# Reading a Nanobody Interface on a Clp ATPase C-Terminal Domain, Swap by Swap

The target is the C-terminal domain-containing part of a Clp ATPase from Agromyces. The surface our binder covers is mostly helical and chemically mixed. I26, L29 and M30 offer greasy contacts, with L18, Y60 and A66 nearby. Around them sit polar Q25, acidic E22 and D49, and basic R28, R67 and R70.

Target sequence: MRPEFLNRIDEIVLFQKLGASELSQIVRLMLGATATRLAAREVTFEVTDAAVVLLAELGYEPEYGARPLRRVIQREIDDRISDLFVSGALGDGEGVKVDAADGAFVVVPVPRATVELAAAA

The binder is a nanobody, numbered straight along its chain rather than by an antibody scheme. Three loops, CDR1 to CDR3, supply most of its contacts, helped by framework residues such as Y37 and L47.

Starting nanobody: QVQLVESGGGLVQAGGSLRLSCAASGSISPNSQTGWYRQAPGKQRELVAAINRAGFTDYADSVKGRFTISRDNAKNTVYLQMNSLKPGDTAVYYCNLIELEDDEFEIYWGQGTQVTVSS

This is the structural model for those sequences.
């Protein structure tokens, strides 16, 4: 393999060879950009194992490599978090939890008081 | 280019401890994660533990409380401290490094090191 760069074809082939464990870790790594943006606003970011599994399932399209996963994260996670900020349901210094139930994502704010109690533990 | 050098595997009695090391050479992306995986004969490879550059960790349920992953940023080395070892922990242990840049990723694997836990 030529690891110094990946074109779209090399990325697609590599993505197709991933086991379930590796795919989940790639999902968590891709969520790192979201975590970094939230940390800049002092917002905690929690993602459950169920949400990671659902992201991997919805984002795994072998013909397209990692791009569908990035789009699912943008649509189901990033955009929903942005909506919470715009509506005022989520503010700086609070938290957001991403879960999955019944094949759907659940993105909910976590109040500052709850975040502070968890940090003290 | 990144190269991973594993060490610390071997034979140990049940209840004993081992410390695995995964040293990375070369330039490593800030958006990266190091993981330890294991594969026993006839079983699927499974995640044991992972740690990112910021120090956040993830553990398989089967090793929580017994294994500890840590990193030494100055040495670009990730450690897996394995305590209270059981025969069921017998496997080839692999480290990997996953780097992500602009939605493109690279995966590097170590050669694997055998851990054998005797009863």
């Amino acid at each position: 393999m030529r690891p110094e760069f990946l074109n779209r074809i090399d990325e697609i082939v590599l993505f197709q060879k991933l086991g379930a464990s590796e795919l989940s870790q790639i999902v968590r790594l891709m969520l790192g950009a979201t975590a970094t943006r939230l940390a800049a606003r002092e917002v905690t970011f929690e993602v459950t194992d169920a949400a990671v599994v659902l992201l991997a399932e919805l984002g795994y399209e072998p013909e397209y490599g990692a791009r569908p996963l990035r789009r699912v994260i943008q649509r189901e996670i990033d955009d929903r978090i942005s909506d919470l900020f715009v509506s005022g349901a989520l503010g700086d210094g609070e938290g957001v939890k991403v879960d999955a139930a019944d094949g759907a994502f659940v993105v909910v704010p976590v109040p500052r008081a709850t975040v502070e109690l968890a940090a003290a533990a | 280019q990144v190269q991973l050098v594993e060490s610390g595997g071997g034979l140990v009695q049940a209840g004993g401890s081992l410390r695995l090391s995964c040293a990375a050479s070369g330039s490593i992306s800030p958006n990266s994660q190091t993981g330890w995986y294991r594969q026993a004969p006839g079983k699927q490879r499974e995640l044991v533990a992972a740690i990112n550059r910021a120090g956040f960790t993830d553990y398989a349920d089967s090793v929580k409380g017994r294994f500890t992953i840590s990193r030494d940023n100055a040495k670009n080395t990730v450690y897996l401290q394995m305590n209270s070892l059981k025969p069921g922990d017998t496997a080839v242990y692999y480290c990997n490094l996953i780097e992500l840049e602009d939605d493109e990723f690279e995966i590097y694997w170590g050669q694997g090191t055998q851990v054998t836990v005797s009863s």

Every structure and every outcome here is computed, not measured: models generated the interfaces, and scoring those interfaces gave the predicted effects on binding. Each mutant is compared with the current lead, which changes only when a mutant beats it.

## I98V

In the starting design, I98 in CDR3 packs against the target's I26 and L29. Valine is also greasy, but slightly smaller. Would you keep this swap or drop it?

Drop it; predicted binding suffers, and the starting design stays in the lead. The model finds no pose it can trust, so V98's contacts can't be read. A likely reason is that the shorter side chain fills the space beside I26 and L29 less well.

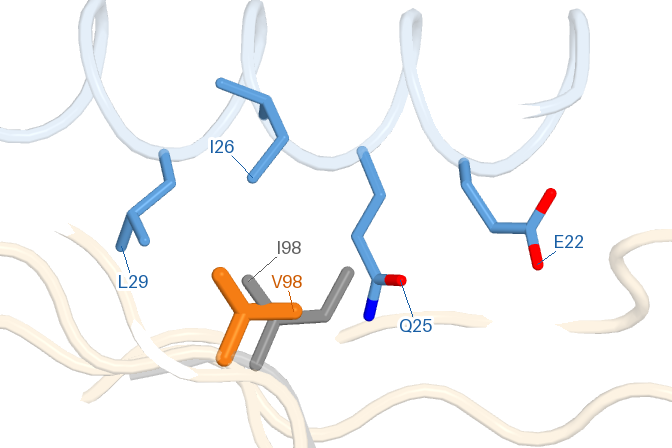
Close-up of I98V, with the old side chain in gray, the new one in orange and the target's E22, Q25, I26 and L29 in blue. Dashes in these pictures mark polar contacts in a single prediction; the text goes by what most predictions agree on, which may be fewer bonds.

## F105L

F105, also in CDR3, lies against the target's F15, I26 and A66. Leucine keeps the grease but loses the aromatic ring. Is it an upgrade over the current lead?

No, it's a predicted downgrade, and the lead is unchanged. The mutant's placement is too uncertain to list new contacts. Perhaps leucine can't replace the broad, flat face that phenylalanine offers this patch.

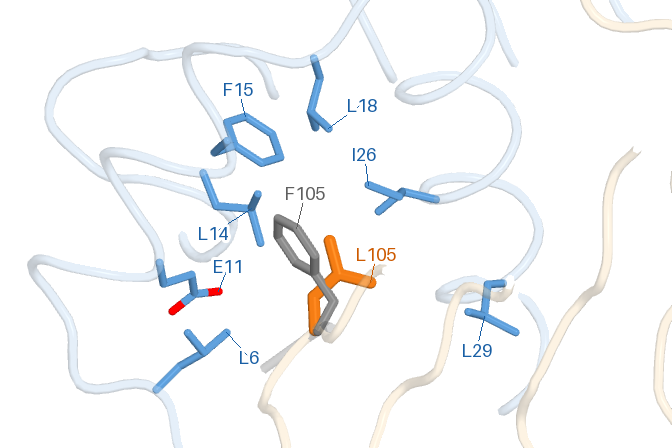
Close-up of F105L, laid onto the earlier design's pose, with the target's L6, E11, L14, F15, L18, I26 and L29.

## L100F, I107G and Y108N

Now three CDR3 swaps arrive together. L100 packs on the target's L29 and M30, I107 packs on L18, and Y108 has no steady target contact. What does the trio do to binding?

It is predicted to impair it, so the lead stays put. No reliable pose emerges, and the swaps can't be judged separately. One plausible contributor is I107G, since glycine has no side chain with which to cover L18.

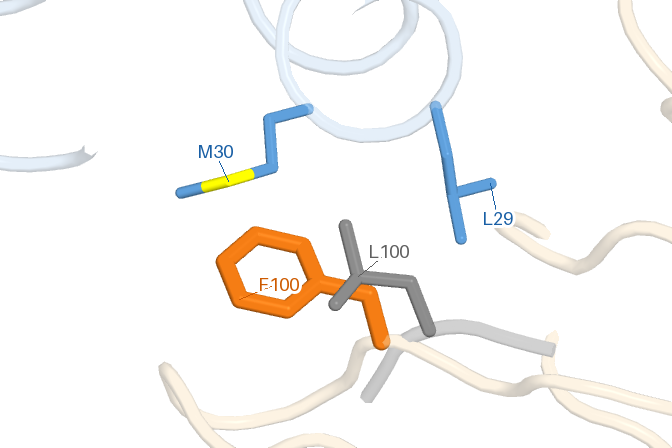
Close-up of L100F, with the target's L29 and M30.

## E106D

E106 sits in CDR3 without a steady hold on the target. Aspartate keeps the negative charge on a shorter side chain. Keep it or drop it?

Either way; predicted binding hardly shifts, and the lead is retained. D106 finds no steady partner either, though the pose moves and the neighboring I107 now packs on the target's L14. With the charge kept and no direct contact to lose, a small effect seems reasonable.

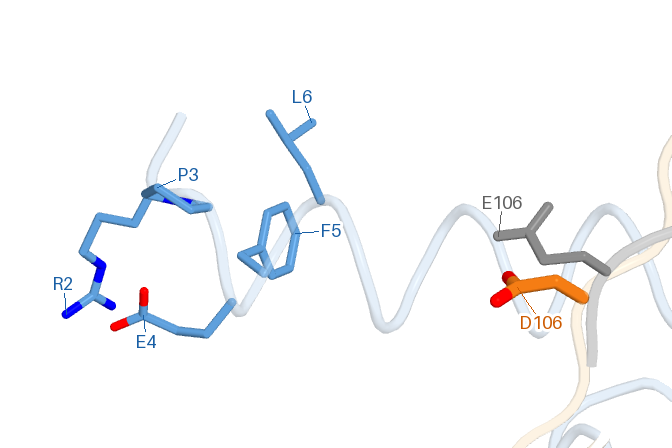
Close-up of E106D, with the target's R2, P3, E4, F5 and L6.

## D103R and Y108D

D103 in CDR3 forms a salt bridge with the target's R70 and packs against it. Y108 has no steady contact. Is reversing the charge at 103, while adding an acid at 108, an upgrade?

No, it's a large predicted downgrade, and the lead holds. The mutant has no trustworthy pose. Arginine at 103 would probably repel R70 instead of pairing with it, although Y108D may share the blame.

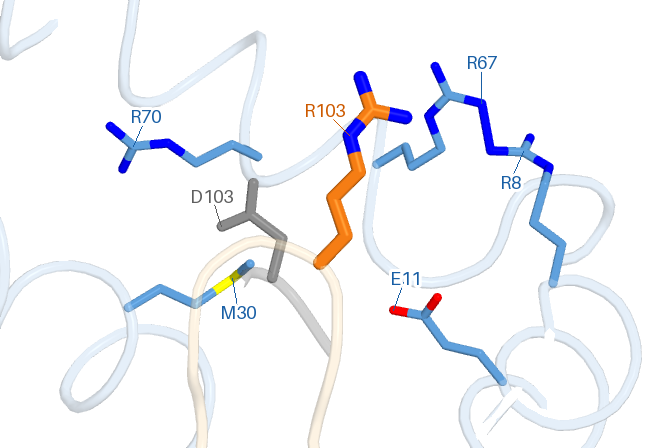
Close-up of D103R, laid onto the earlier design's pose, with the target's R8, E11, M30, R67 and R70.

## S32N and Q33N

Move to CDR1. S32 only grazes the target's L29, while Q33 hydrogen-bonds to Q25 and packs on it. What happens when both become asparagine?

The pair is predicted to enhance binding, and this mutant becomes the current lead. N32 still only grazes L29. N33's side chain now hydrogen-bonds to the backbone of Q25, and N33 packs on both Q25 and L29. The pose shifts too: Y37 gains hydrogen bonds to Q25 and to the backbone of E22, while D58 loses its hydrogen bond to Q25. The shorter amide at 33 may suit this spot better, but the swaps weren't separated.

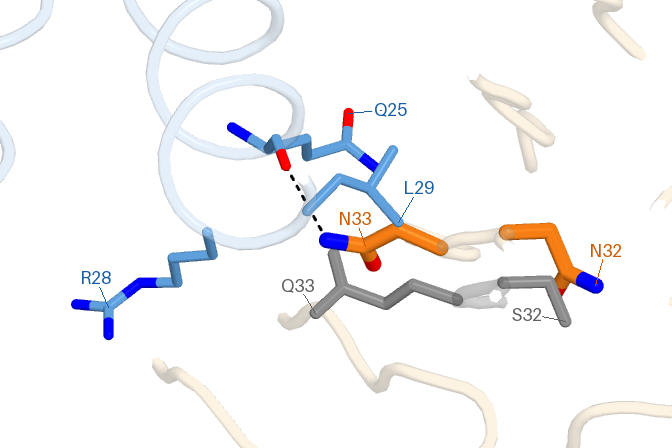
Close-up of Q33N and S32N, with the target's Q25, R28 and L29.

## I98H, L100M and F105I

In the new lead, I98 packs on the target's E22, Q25, I26 and L29. L100 covers L29 and M30, and F105 covers I26 and A66. Would you keep a mutant that changes all three?

Drop it; predicted binding suffers badly, and the lead stays. The model can't settle the complex, so there are no new contacts to trust. Putting the more polar histidine beside I26 and L29 may be part of the problem, but the trio hides each swap's share.

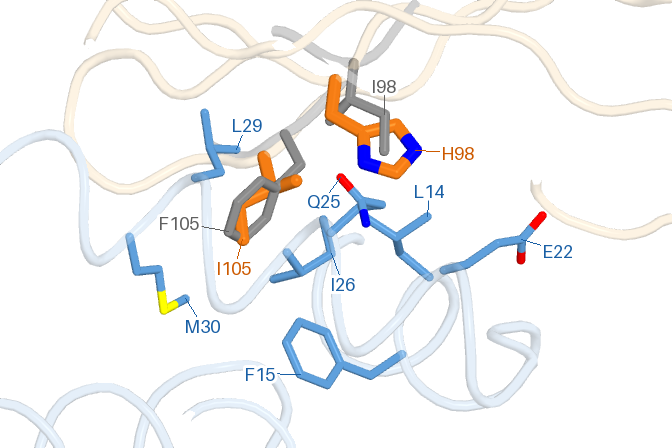
Close-up of F105I and I98H, with the target's L14, F15, E22, Q25, I26, L29 and M30.

## D58S and I98V

D58 in CDR2 makes a salt bridge with the target's R28, though it also sits near the like-charged D49. I98 has the same four neighbors as before. Is replacing both an upgrade?

No, it's a steep predicted downgrade, and the lead is kept. Again the pose is too doubtful to read. Serine carries no charge to pair with R28, which may matter, but this mutant can't separate that loss from the change at 98.

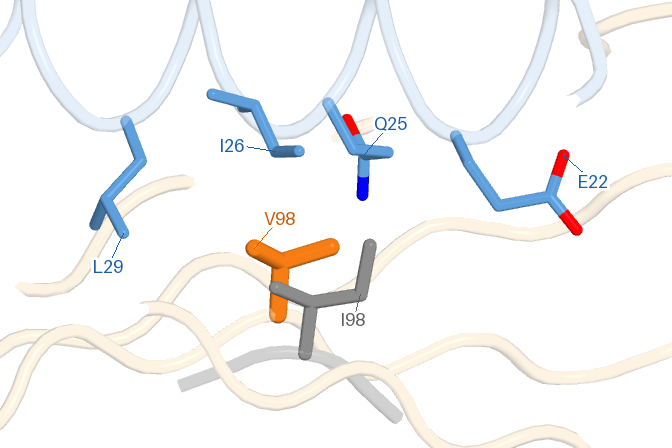
Close-up of I98V, with the target's E22, Q25, I26 and L29.

## I98V, on its own again

Here is the 98 swap alone, this time in the lead carrying N32 and N33. I98 still packs on the target's E22, Q25, I26 and L29. What does valine do to binding now?

It is predicted to impair binding severely, so isoleucine stays. No dependable pose appears. As in the starting design, the likeliest reading is that valine is a little too small for this contact.

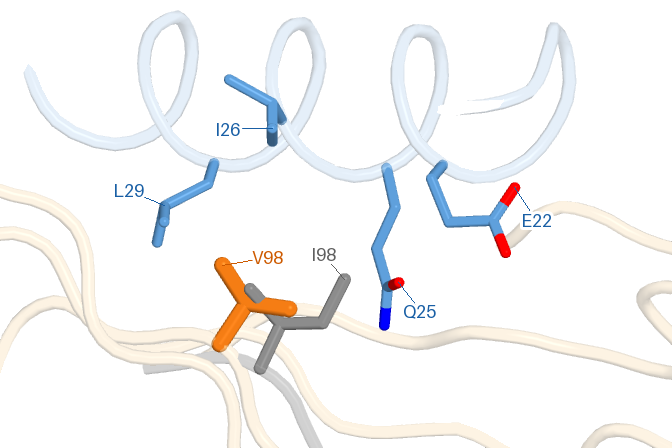
Close-up of the single swap I98V, with the target's E22, Q25, I26 and L29.

## N96E

N96, at the start of CDR3, hydrogen-bonds to the target's Q25. Glutamate is longer and negatively charged. Keep or drop?

Drop it; binding is predicted to weaken, and the lead remains. The bond to Q25 goes, and E96 ends up close to the target's E22. The pose shifts, costing N33 its packing on Q25 and D58 its salt bridge with R28. Repulsion between the two acids is a likely cause.

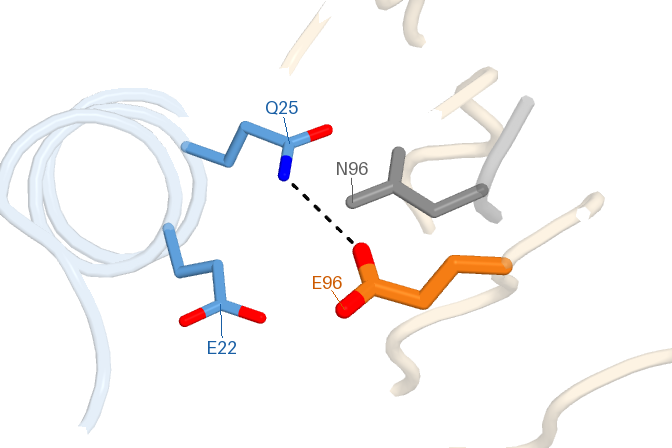
Close-up of N96E, with the target's E22 and Q25.

## D103S

D103 still pairs with the target's R70. Serine is small, polar and uncharged. Is it an upgrade?

No, it's a predicted downgrade, and D103 stays in the lead. S103 merely brushes E11 and R70. Elsewhere, N33 gains a hydrogen bond to Q25, while I107 loses its packing on E22. The loss of the salt bridge, with little contact to replace it, probably explains the result.

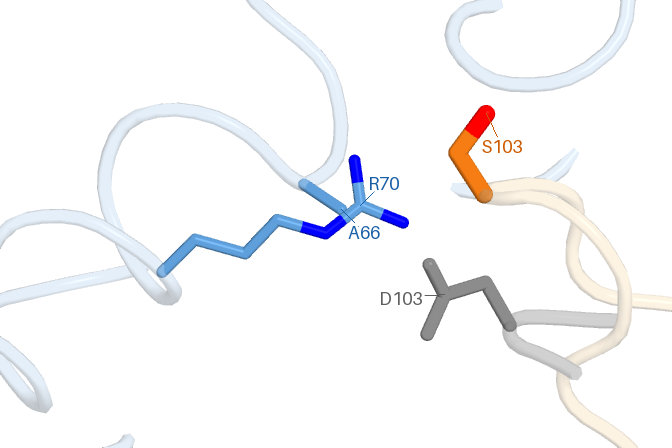
Close-up of D103S, with the target's A66 and R70.

## D58H

Return to D58, with its salt bridge to the target's R28 and its awkward neighbor D49. What does histidine do here?

It is predicted to leave binding about unchanged, so the lead doesn't move. H58 hydrogen-bonds to R28 and packs on it. Around it the trades are mixed: F56 gains packing on A35 and F105 on M30, but I98 and L100 both lose L29. Histidine's continued hold on R28 may offset the lost salt bridge.

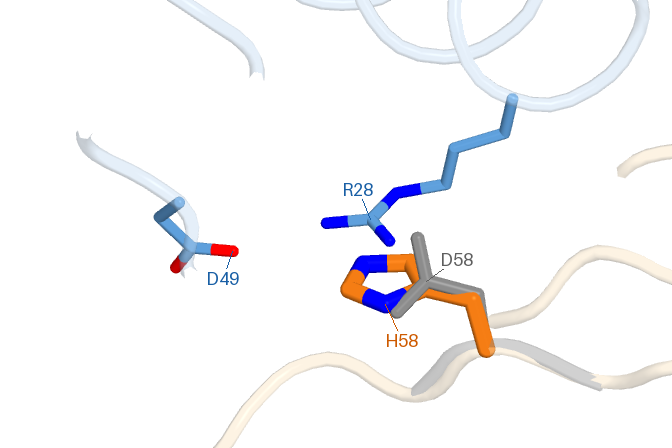
Close-up of D58H, with the old binder laid onto the new pose and the target's R28 and D49 shown.

## N31Q, N33I and I98D

N31 grazes the target's L29. N33 bonds to the backbone of Q25 and packs on Q25 and L29, while I98 packs on E22, Q25, I26 and L29. Would you keep this trio?

Drop it; predicted binding falls sharply, and the lead survives. The mutant has no believable pose. A charged aspartate beside I26 and L29 is a likely handicap, though the other swaps may contribute.

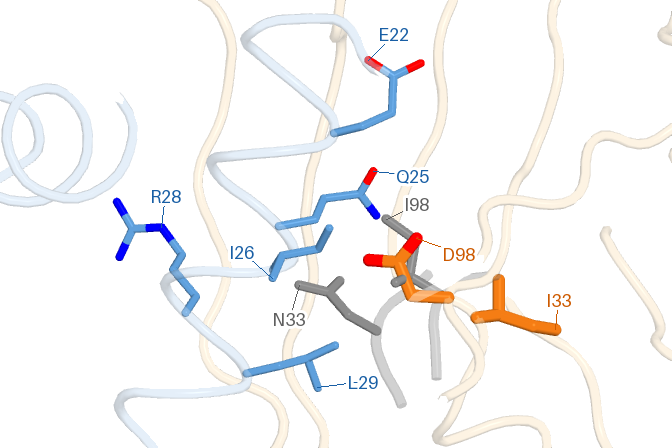
Close-up of I98D and N33I, laid onto the earlier design's pose, with the target's E22, Q25, I26, R28 and L29.

## D103M and F105W

This pair gives up the salt bridge from D103 to the target's R70 and enlarges the ring at F105, which packs on I26 and A66. Is it an upgrade?

No, it's predicted to be a sideways move, and the lead stays. M103 packs on A66, R67 and R70 and makes a backbone-to-backbone hydrogen bond with A66. W105 reaches L18, I26, Y60, G65 and A66. The broader greasy contact may compensate for the lost charge pair, but the two effects can't be separated.

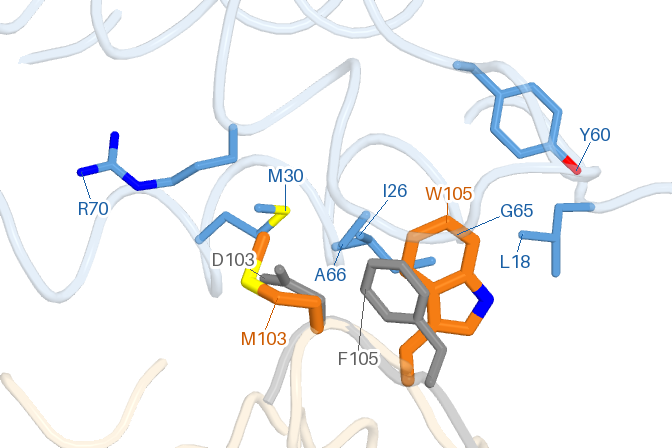
Close-up of F105W and D103M, with the target's L18, I26, M30, Y60, G65, A66 and R70.

## D58M, D103L and F105L

Here the acids that pair with the target's R28 and R70 both become greasy, and F105 loses its ring over I26 and A66. What does that do to binding?

It is predicted to impair it badly; the lead is unchanged. No usable pose results. Giving up both charge pairs at once is a plausible reason, though F105L is mixed in as well.

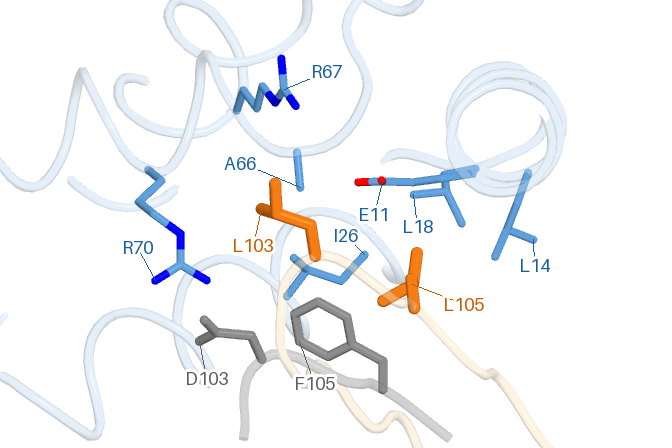
Close-up of F105L and D103L, with the target's E11, L14, L18, I26, A66, R67 and R70.

## A54N, D103E and I107F

A54 in CDR2 has no steady contact. D103 pairs with the target's R70, and I107 packs on E22. Would you keep asparagine, a longer acid and an aromatic ring at these positions?

Keep it; binding is predicted to improve, and this mutant is the new current lead. N54's side chain hydrogen-bonds to T36 and to the backbone of G32. E103 keeps the salt bridge with R70 and adds a backbone-to-backbone hydrogen bond with A66. F107 packs on L18 and I26. L100 moves from L29 and M30 to A66. New polar and greasy contacts probably help together, but no single swap can claim the gain.

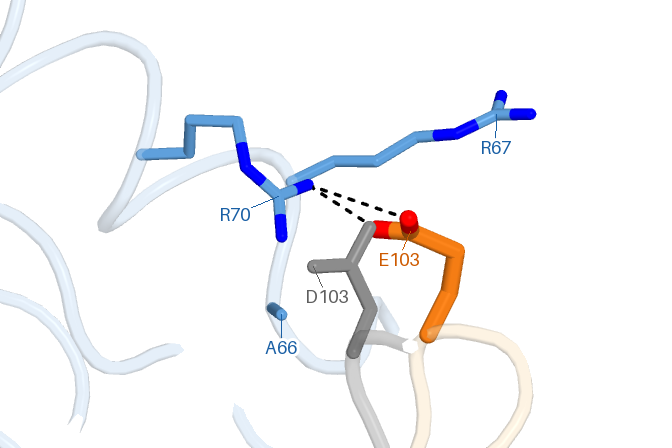
Close-up of D103E, with the target's A66, R67 and R70.

## N96Y and F107Y

N96 hydrogen-bonds to the target's Q25, and the new F107 covers L18 and I26. Is tyrosine at both places an upgrade?

No, it's a predicted downgrade, and the lead stays. Y96 has no steady contact. Y107 leaves L18 and I26 for L14, with a backbone-to-backbone hydrogen bond to N7. N33 now bonds to the backbone of Q25 but no longer packs on that residue. Losing N96's amide may hurt, though F107Y could matter too.

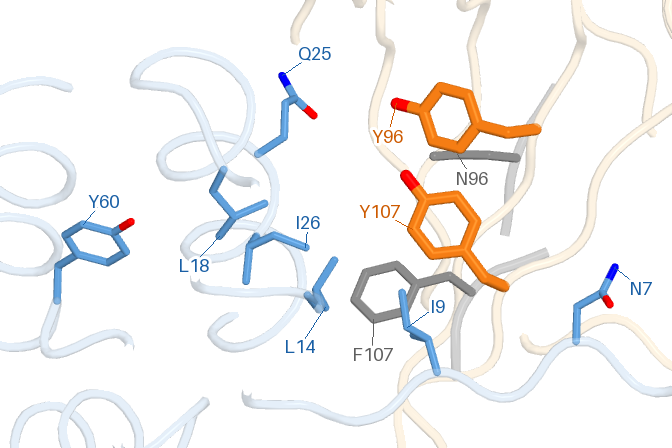
Close-up of F107Y and N96Y, with the target's N7, I9, L14, L18, Q25, I26 and Y60.

## D58T

D58 now packs on the target's R28 as well as forming the salt bridge, with D49 still close. What does uncharged threonine do?

It is predicted to impair binding strongly, so D58 stays in the lead. T58 only skims Q25 and R28. The pose shifts, and Y37 loses its hydrogen bond to Q25 even as L47 gains packing there. The missing charge opposite R28 is the likeliest culprit.

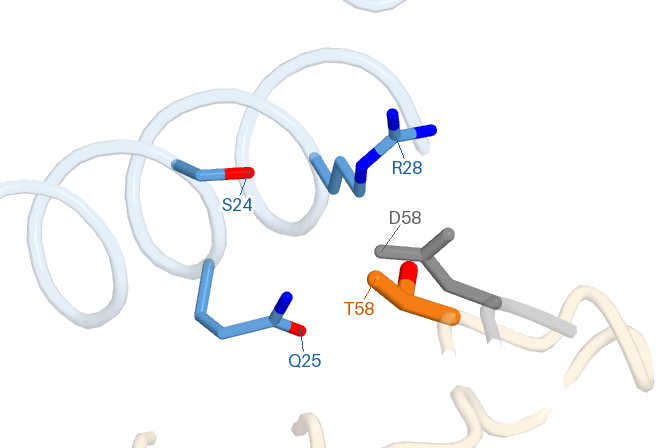
Close-up of D58T, with the target's S24, Q25 and R28.

## E99Q

E99 in CDR3 just grazes the target's L29. Glutamine is similar in size but has no charge. Keep it or drop it?

Keep it; predicted binding improves, and the mutant takes the lead. Q99 touches L29 as lightly as before. N54 gains packing on G32, while D58 loses its packing on R28. These contacts don't clearly explain the gain.

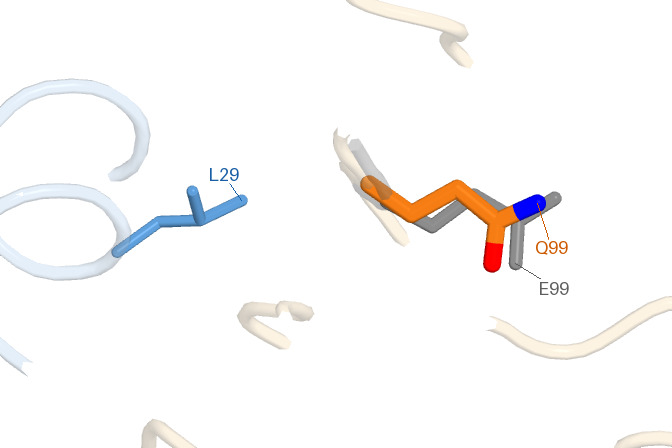
Close-up of E99Q, with the target's L29.

## The final design

The last lead is the best overall, and its predicted binding is far better than the starting design's. It carries S32N, Q33N, A54N, E99Q, D103E and I107F.

Final nanobody: QVQLVESGGGLVQAGGSLRLSCAASGSISPNNNTGWYRQAPGKQRELVAAINRNGFTDYADSVKGRFTISRDNAKNTVYLQMNSLKPGDTAVYYCNLIQLEDEEFEFYWGQGTQVTVSS

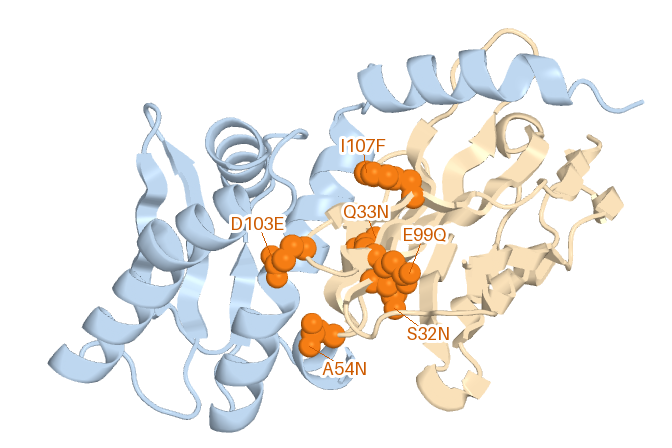
The whole final complex, with the target in pale blue, the binder in pale orange and the side chains that differ from the start as orange spheres.

## What this target wants from a binder

The predictions favor a greasy CDR3 core over the target's I26, L29 and A66. At 98, isoleucine is the clearest choice: valine alone falls short in two different leads. At 105, keep an aromatic ring. Leucine alone is worse, while tryptophan holds level alongside D103M. At 107, phenylalanine belongs to a winning trio, and glycine and tyrosine appear only in losing groups. L100 is best left alone, since its replacements were tried only in losing groups.

Around that core, match the polar chemistry. Asparagine at 96 suits Q25, and glutamate there is predicted to hurt. Asparagine at 33 also serves Q25, while 54 can reach G32 and T36; both arrived with other helpful swaps, so their separate value is unproven.

Opposite R70, position 103 favors an acid. Serine is worse, arginine fares badly in a pair, and methionine breaks even only alongside F105W. At 58, aspartate or histidine is favored over threonine. Yet the final model no longer shows D58 holding R28, so that position's role is less settled.

Avoid trimming the core, placing charge within it, or setting an acid near E22. Position 106 tolerates a shorter acid, and neutral glutamine at 99 is favored even though the contacts don't say why.